# Substitutions in a minibinder against an EVE domain-containing protein

The target is an EVE domain-containing protein from Caldiarchaeum subterraneum.

Target sequence: MGFWIFVVKDHVHGKEVIPAGAIASERVKHGFWLVSSRIAAMKELAEGGSAIFFSTGSEGRLFIGEGVFSQPPMPITDEMRFHIKGYPSEKLTHFIKLDMARLWTTPIKLEEVLENLSFIKNKLRWYGYFRGSVRKIPEQDYQYLVSAASSQS

Starting binder sequence: MSEFERHFARLPARHRRIVREVGEVVRAAKNRADFRRRLERRGLRPKLRKISDDGDAFAVYRELAERLARR

Predicted structure:
């Protein structure tokens, strides 16, 4: 069972920007996430795990919530894209049903915790660690973020 | 007292019954696929979604899922 960052970013639709927070809120409300990753990571995701949701875009860079999943990623079909209400990107290939999911009352700003996250070894190049839709992280970083979120509530 | 026991003790009775049923499923399940089938058969997934805002329930469920993974 792994520990992960699930990334969501702003989505451009015509002339409008749909904020990452609104996209995440819709996904959490309906109990799913959308991901795209290499086969090795998909295999690890299939073992179940825990995720921290990370948003980036016009609202800043925020750790915004958490989810737990036990079901493997399922391919998104063309029909599902038509009916998915969480603003799917054409580059996202799979959905993951979340057993439990919530957004935190007070998001954690990346800048406030950056120095404490061991998976970010190069602090000046932090953006490279959030480039994909998912990133596996050490348990200690996961526990740190969950603990930080609990302290703000 | 462990963190798990602390979270469990703070649960309202209704939430405690739900996570207790999950514990029974974890103990009975042969593997992760069997766990998923048993959760579904007991109708536990909708119940877990309804208590997701309870941080103590969240922490208890996470630990139970991790115990399954460690077997």
């Amino acid at each position: 069972m792994g520990f992960w960052i699930f990334v969501v970013k702003d989505h451009v639709h015509g002339k409008e920007v749909i904020p990452a927070g609104a996209i995440a809120s819709e996904r959490v409300k309906h109990g799913f996430w959308l991901v795209s990753s290499r086969i090795a990571a998909m295999k690890e995701l299939a073992e179940g795990g825990s995720a921290i949701f990370f948003s980036t875009g016009s609202e800043g860079r925020l750790f915004i919530g958490e989810g737990v999943f036990s079901q493997p990623p399922m391919p998104i079909t063309d029909e599902m894209r038509f009916h998915i209400k969480g603003y799917p990107s054409e580059k996202l290939t799979h959905f993951i049903k979340l057993d439990m999911a919530r957004l935190w009352t007070t998001p954690i700003k990346l800048e406030e915790v950056l120095e404490n996250l061991s998976f970010i070894k190069n602090k000046l190049r932090w953006y490279g660690y959030f480039r994909g839709s998912v990133r596996k992280i050490p348990e200690q970083d996961y526990q740190y973020l969950v603990s930080a979120a609990s302290s703000q509530s | 007292m462990s963190e798990f026991e602390r979270h469990f003790a703070r649960l309202p009775a209704r939430h405690r019954r739900i996570v207790r049923e999950v514990g029974e499923v974890v103990r009975a399940a042969k593997n992760r696929a069997d766990f998923r089938r048993r959760l579904e058969r007991r109708g536990l997934r909708p119940k877990l979604r309804k208590i997701s805002d309870d941080g103590d329930a969240f922490a208890v469920y996470r630990e139970l899922a991790e115990r399954l993974a460690r077997r």

Binding is judged here from predicted interfaces, so both structures and outcomes are computed rather than measured.

## 1. Phe35 to Leu, Leu39 to Gln

The starting binder is the first template, and changing its Phe35 to Leu and Leu39 to Gln greatly reduces predicted binding. Both helix 3 residues only graze target Ser70, yet contacts disappear elsewhere, including the hydrogen bond from binder Ser52 to the backbone of target Ala101. The original hydrophobic pair may support the binder's own fold. The template stays.

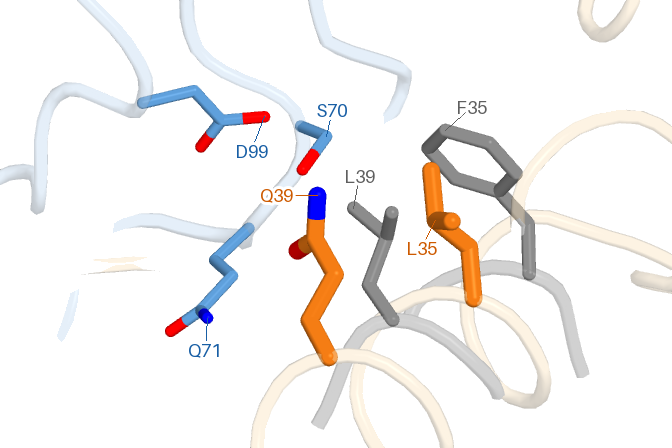
Leu39 to Gln and Phe35 to Leu near target Ser70, Gln71 and Asp99, with old side chains gray, new ones orange and target residues blue. Here and below, any dashes link polar atoms that lie close in one sampled model; the description keeps to bonds found in a majority of the models.

## 2. Ile51 to Val, Phe58 to Met

With Ile51 to Val and Phe58 to Met, predicted binding is essentially unchanged. In helix 5, methionine covers most of the ring's footprint, including target Val68, Met100 and Arg102, so aromaticity seems dispensable. Valine in helix 4 brushes target Met100 as isoleucine does. Neither substitution is kept.

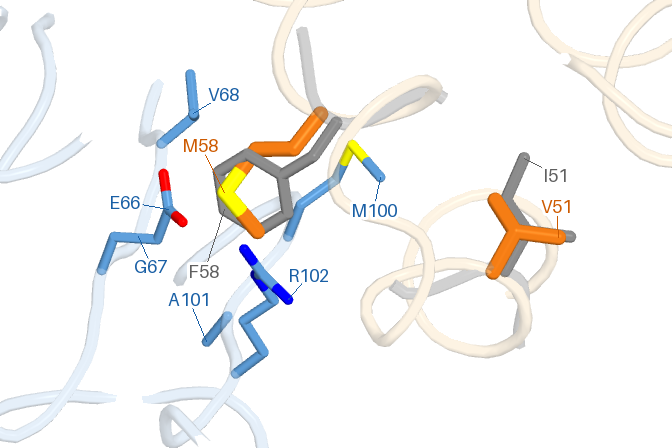
Phe58 to Met and Ile51 to Val beside target Val68, Met100 and Arg102.

## 3. Tyr61 to Phe, Ala69 to Val

Tyr61 to Phe and Ala69 to Val, both in helix 5, are together computed to be unfavorable and are dropped. Phenylalanine still lies against target Val68, Asp99 and Met100, but lacks the hydroxyl that hydrogen bonds to that aspartate. This loss plausibly outweighs the new valine's closer contact with target Met1, although neither change is tested alone.

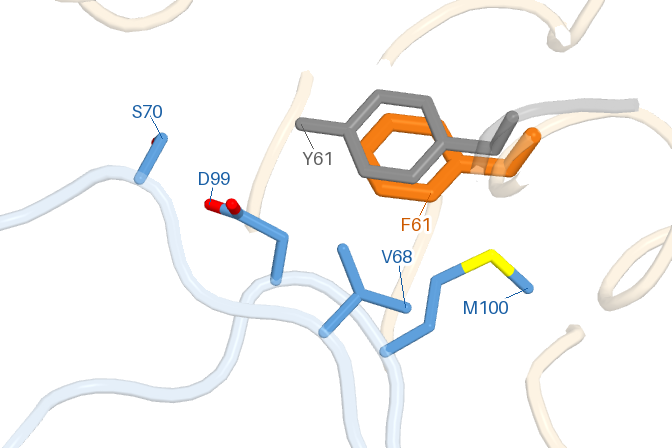
Tyr61 to Phe with target Val68, Asp99 and Met100.

## 4. Arg32 to Tyr, Ala65 to Gln

Combining Arg32 to Tyr with Ala65 to Gln is predicted to improve binding. In helix 3, tyrosine gives up arginine's salt bridge and backbone hydrogen bond with target Glu47, and spreads over target Glu47, Gly48 and Ser70. In helix 5, glutamine keeps alanine's contact with target Met1 and reaches far enough to hydrogen bond to the backbone of target Phe69. Either could contribute, and this mutant becomes the template.

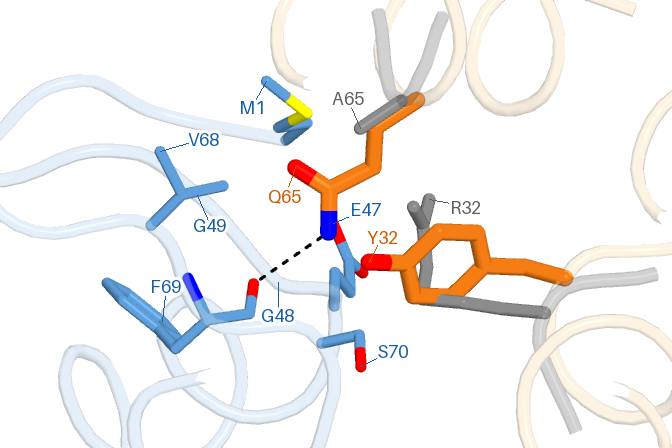
Arg32 to Tyr and Ala65 to Gln near target Met1, Glu47, Phe69 and Ser70.

## 5. Arg49 to Thr, Ile51 to Tyr, Ser52 to Ile

The substitutions Arg49 to Thr, Ile51 to Tyr and Ser52 to Ile are predicted to be very harmful and are discarded. No reliable bound arrangement emerges. In the template, binder Arg49 hydrogen bonds to the backbone of target Lys29, and binder Ser52 nestles against target Met100 and Ala101. Larger side chains may not fit where helix 4 runs into its loop.

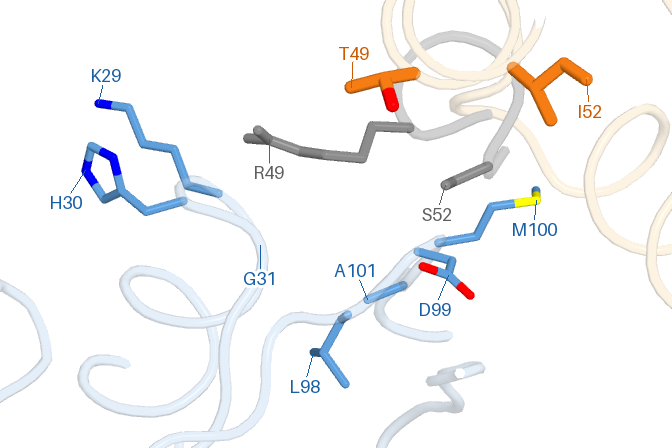
Arg49 to Thr and Ser52 to Ile with target Lys29, Asp99, Met100 and Ala101.

## 6. Arg45 to His, Ala57 to Met, Gln65 to Met

After Arg45 to His, Ala57 to Met and Gln65 to Met, predicted binding is reduced, so the template stands. The methionines add packing against target Met100, Val68 and Ser70. However, binder position 45 loses its salt bridge to target Asp99, and position 65 its hydrogen bond to target Phe69. Extra nonpolar contact apparently fails to repay the polar losses.

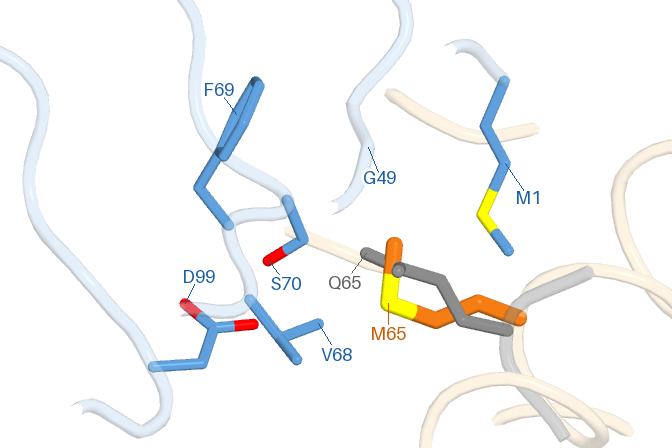
Gln65 to Met beside target Met1, Val68, Phe69 and Ser70.

## 7. Arg36 to Val, Ser52 to Trp, Ala57 to Val

A mutant carrying Arg36 to Val, Ser52 to Trp and Ala57 to Val is computed to be strongly unfavorable and is set aside. Its placement on the target is uncertain. Valine's side chain cannot replace the hydrogen bonds from binder Arg36 to the backbone of target Ala46 and Ser70, and tryptophan may crowd the binder loop against target Met100 and Ala101.

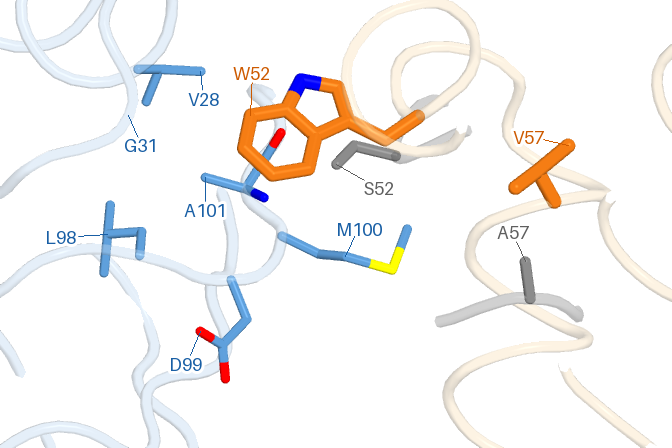
Ser52 to Trp and Ala57 to Val near target Asp99, Met100 and Ala101.

## 8. Val19 to Ile, Tyr32 to Arg

Val19 to Ile with Tyr32 to Arg is predicted to be harmless, though without enough benefit to replace the template. Binder position 19, in helix 2, makes no lasting target contact. Arginine regains its hydrogen bond to the backbone of target Glu47, while binder Gln65 loses its bond to target Phe69. Since tyrosine seems dispensable, glutamine is the likelier source of the gain in mutant 4, though not necessarily through that bond.

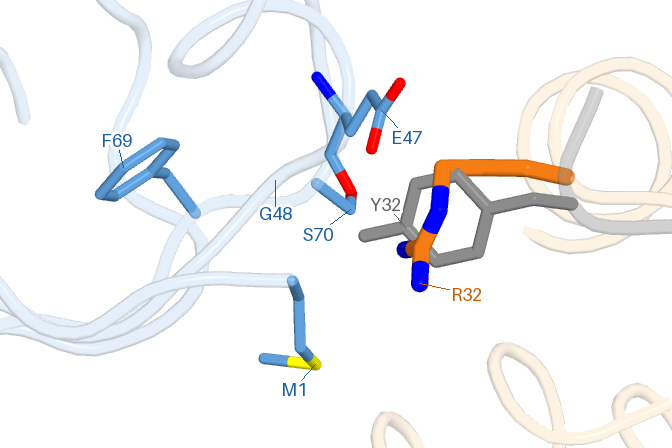
Tyr32 to Arg with target Glu47, Gly48 and Ser70.

## 9. Tyr32 to Arg, Ser52 to Ala, Phe58 to Val

Together, Tyr32 to Arg, Ser52 to Ala and Phe58 to Val are computed to be favorable, and all three enter the template. Arginine again bonds to the backbone of target Glu47. Alanine loses serine's hydrogen bond to target Ala101, and valine retains only target Glu66 and Met100 from the ring's broad footprint.

New contacts appear elsewhere: binder Ile51 meets target Met100, binder Arg62 meets target Ser50, and binder Arg45 hydrogen bonds to target Ser70, although packing on target Pro72 and Asp99 diminishes. The smaller side chains may let the helices settle differently, but no single substitution can be credited.

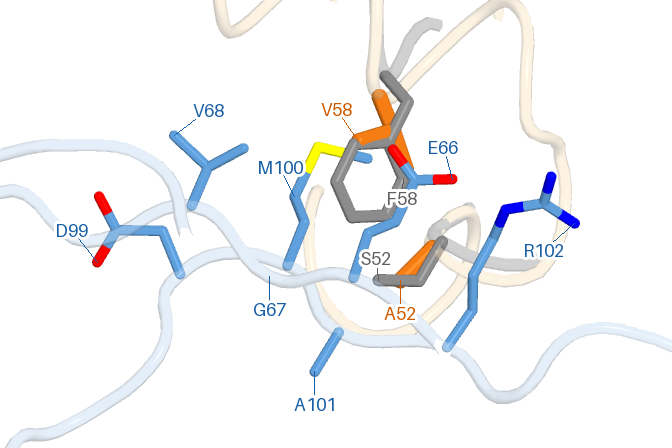
Phe58 to Val and Ser52 to Ala beside target Glu66, Met100 and Ala101.

## 10. Ala13 to Leu, Ile51 to Pro, Gln65 to Leu

Introducing Ala13 to Leu, Ile51 to Pro and Gln65 to Leu is predicted to impair binding severely, and none is retained. The complex cannot be modelled with confidence. Proline may distort helix 4 beside target Met100, while leucine removes the amide near target Met1 and Ser70. Binder Ala13 has no stable target contact to lose.

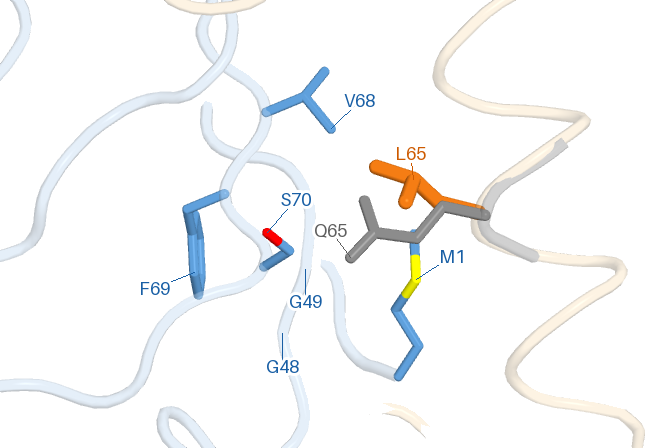
Gln65 to Leu, overlaid on the template's pose, near target Met1 and Ser70.

## 11. Arg36 to Asn, Leu48 to Phe

Changing Arg36 to Asn and Leu48 to Phe sharply reduces predicted binding, leaving the template in place. The shorter asparagine bonds to target Ser70 but no longer reaches target Ala46. Phenylalanine adds contact with target Asp99, while binder Ile51 loses its packing against target Met100. Lost reach, crowding along helix 4, or both could be responsible.

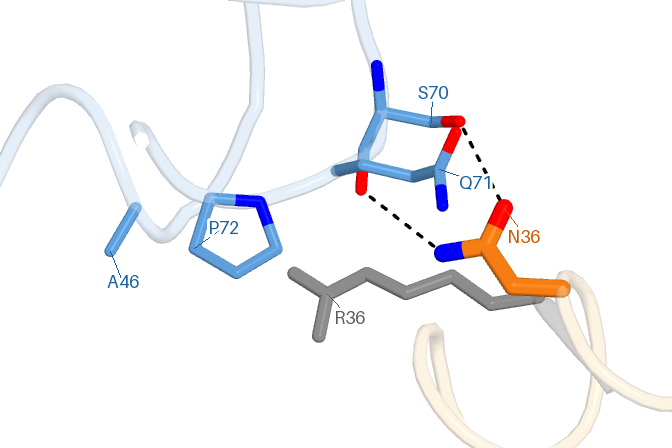
Arg36 to Asn with target Ala46 and Ser70.

## 12. Arg32 to Lys, Leu48 to Pro

The pair Arg32 to Lys and Leu48 to Pro is predicted to be highly harmful and is dropped. No dependable binding mode is found. Lysine preserves the positive charge near target Glu47, so suspicion falls mainly on proline, which lacks the backbone hydrogen a helix needs and replaces a leucine resting on target Met100.

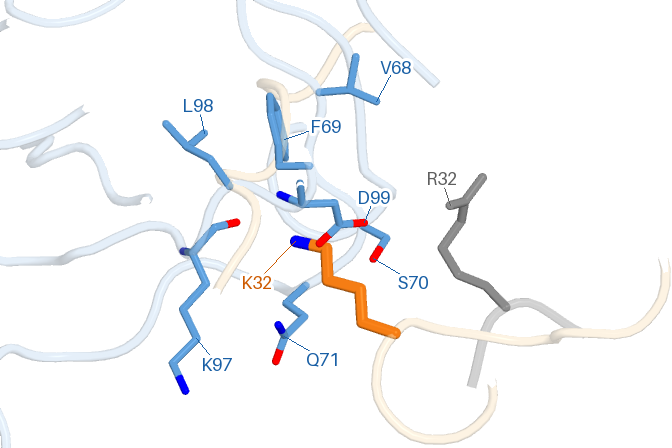
Arg32 to Lys, overlaid on the template's pose, with target Phe69, Ser70 and Gln71.

## 13. Leu48 to Arg, Glu66 to Arg

With binder Leu48 to Arg and Glu66 to Arg, predicted binding is greatly reduced, and the template is kept. The mutant has no well-defined position on the target. Reversing the charge of binder Glu66 might relieve repulsion from target Glu139, but placing a charge against the nonpolar target Met100 probably costs more.

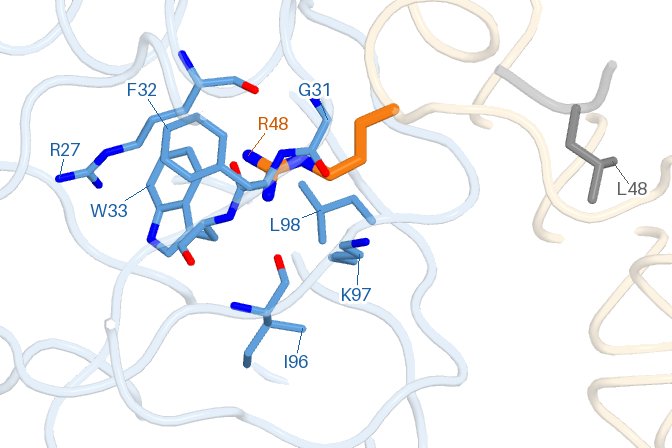
Leu48 to Arg, overlaid on the template's pose, with target Trp33, Lys97 and Leu98.

## 14. Phe35 to Tyr, Leu39 to Glu, Arg45 to Tyr

Phe35 to Tyr, Leu39 to Glu and Arg45 to Tyr are jointly computed to be very unfavorable and are not adopted. Binder Tyr45 hydrogen bonds to the backbone of target Leu98 but cannot form arginine's salt bridge with target Asp99, which now faces the like charge of binder Glu39. As in mutant 1, added polarity at binder positions 35 and 39 may also weaken the fold.

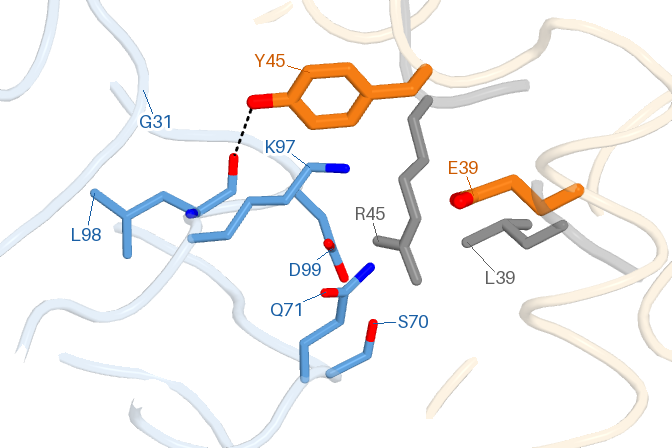
Arg45 to Tyr and Leu39 to Glu near target Lys97, Leu98 and Asp99.

## 15. Arg36 to Trp, Leu48 to Ile

Making the substitutions Arg36 to Trp and Leu48 to Ile is predicted to impair binding, so both are discarded. Isoleucine preserves the contact with target Met100. Tryptophan hydrogen bonds to target Ser70 and lies on target Gln71 and Asp99, but arginine's backbone bonds are gone. Binder Arg45 loses its hold on those same residues, salt bridge included, suggesting that the ring displaces it.

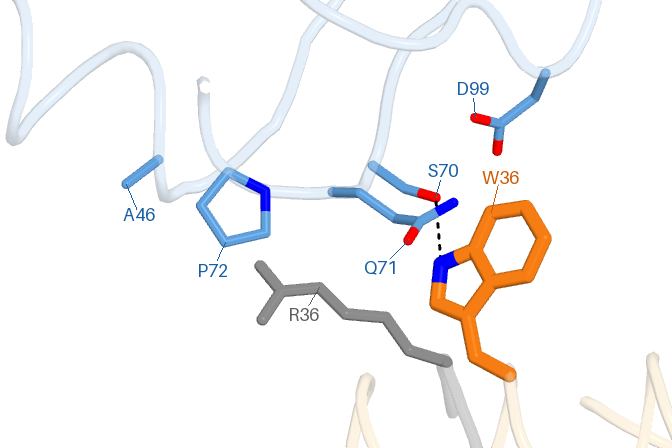
Arg36 to Trp beside target Ala46, Ser70, Gln71 and Asp99.

## 16. Arg45 to Phe, Asp53 to Gly, Ala57 to Val

The combination of Arg45 to Phe, Asp53 to Gly and Ala57 to Val is predicted to be strongly harmful and is rejected. The loop glycine's backbone bonds to target Arg102, and valine meets target Met100. These gains seem too small to offset the lost salt bridge to target Asp99 and the lost bonds from binder Arg36 to the target backbone.

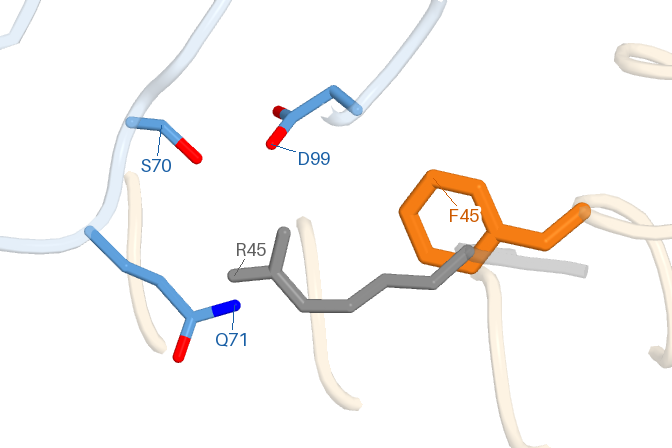
Arg45 to Phe with target Ser70, Gln71 and Asp99.

## 17. Arg32 to Tyr, Val58 to Phe, Gln65 to Ala

When Arg32 to Tyr, Val58 to Phe and Gln65 to Ala are combined, predicted binding is much reduced, and the template stays. Phenylalanine recovers its broad footprint, but binder Ile51 and Arg62 lose their packing on target Met100 and Ser50, respectively. Tyrosine forfeits contact with target Glu47, and alanine with target Ser70. Each residue appears in an earlier template, so its value probably depends on its neighbors.

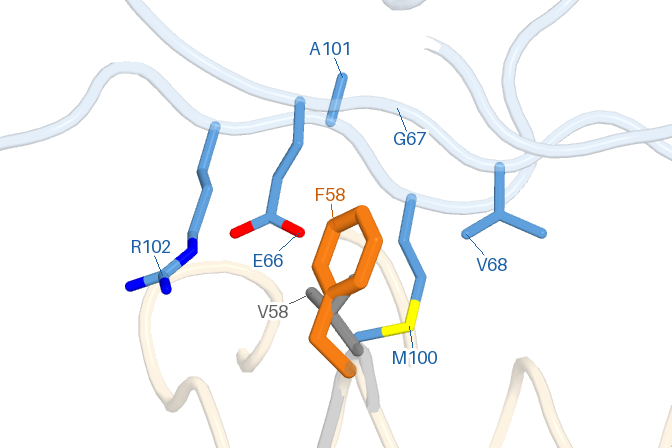
Val58 to Phe beside target Glu66, Val68, Met100 and Arg102.

## 18. Asp53 to Glu, Arg62 to Glu

Pairing Asp53 to Glu with Arg62 to Glu is computed to be highly unfavorable, and neither is kept. No trustworthy complex results. In the template, binder Asp53 only skims target Arg102, whereas binder Arg62 rests on target Ser50 and Tyr142. Glutamate at position 62 is shorter and may be repelled by acidic neighbors such as target Glu66.

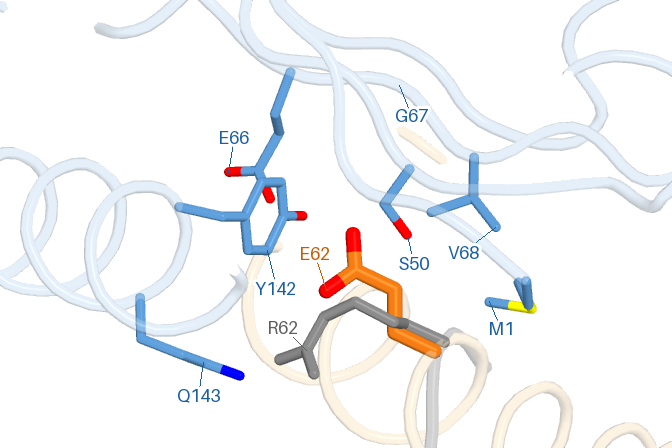
Arg62 to Glu, overlaid on the template's pose, near target Ser50, Glu66 and Tyr142.

## 19. Arg32 to His, Arg36 to Tyr, Asp53 to Lys

Arg32 to His, Arg36 to Tyr and Asp53 to Lys are predicted to impair binding greatly and are not carried forward. The mutant's docking is unresolved. Helix 3 loses the arginines that bond to the backbone of target Ala46, Glu47 and Ser70, and lysine may repel target Arg102. Either effect could explain the result.

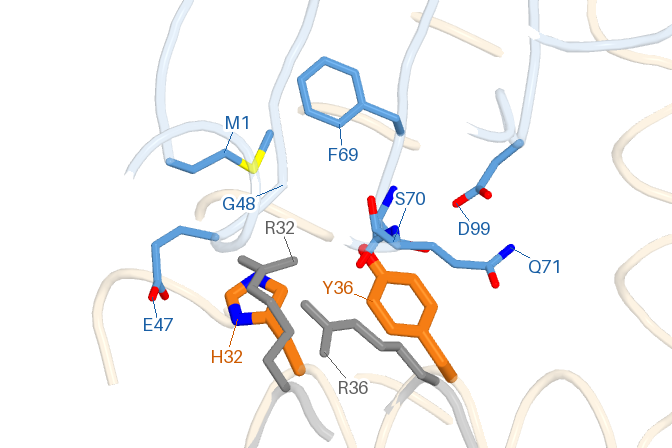
Arg36 to Tyr and Arg32 to His, overlaid on the template's pose, near target Glu47, Ser70 and Gln71.

## What the predictions favor

The best design is mutant 9: MSEFERHFARLPARHRRIVREVGEVVRAAKNRADFRRRLERRGLRPKLRKIADDGDAVAVYRELQERLARR

It differs from the start by Ser52 to Ala, Phe58 to Val and Ala65 to Gln. Its predicted binding is greatly improved, and its interface is modelled with confidence.

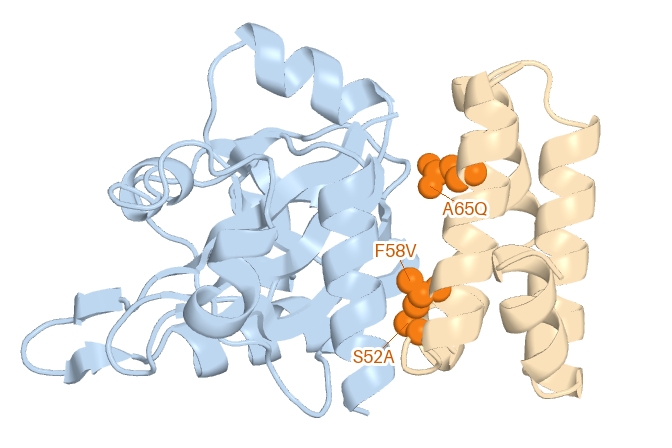
The final complex, with the target pale blue, the binder pale orange and side chains that differ from the start as orange spheres.

Because every mutant combines substitutions, preferences at single positions remain inferences. The predictions favor compact nonpolar side chains around target Met100, supplied by binder Leu48, Ile51, Ala52 and Val58. Beside this patch, target Asp99 is best served by a salt bridge from binder Arg45 and a hydrogen bond from binder Tyr61.

Long polar side chains complete the interface. Binder Arg32 and Arg36 donate hydrogen bonds to the target backbone, although tyrosine can serve at position 32. Binder Arg62 covers target Ser50 and Tyr142, and binder Gln65 meets target Met1 and Ser70.

In the binder, the predictions argue against proline in helix 4, charge at position 48, bulk at 52, acid at 62, and loss of the hydrophobic pair at 35 and 39. They also disfavor giving up Arg36 or Arg45 in exchange for more packing.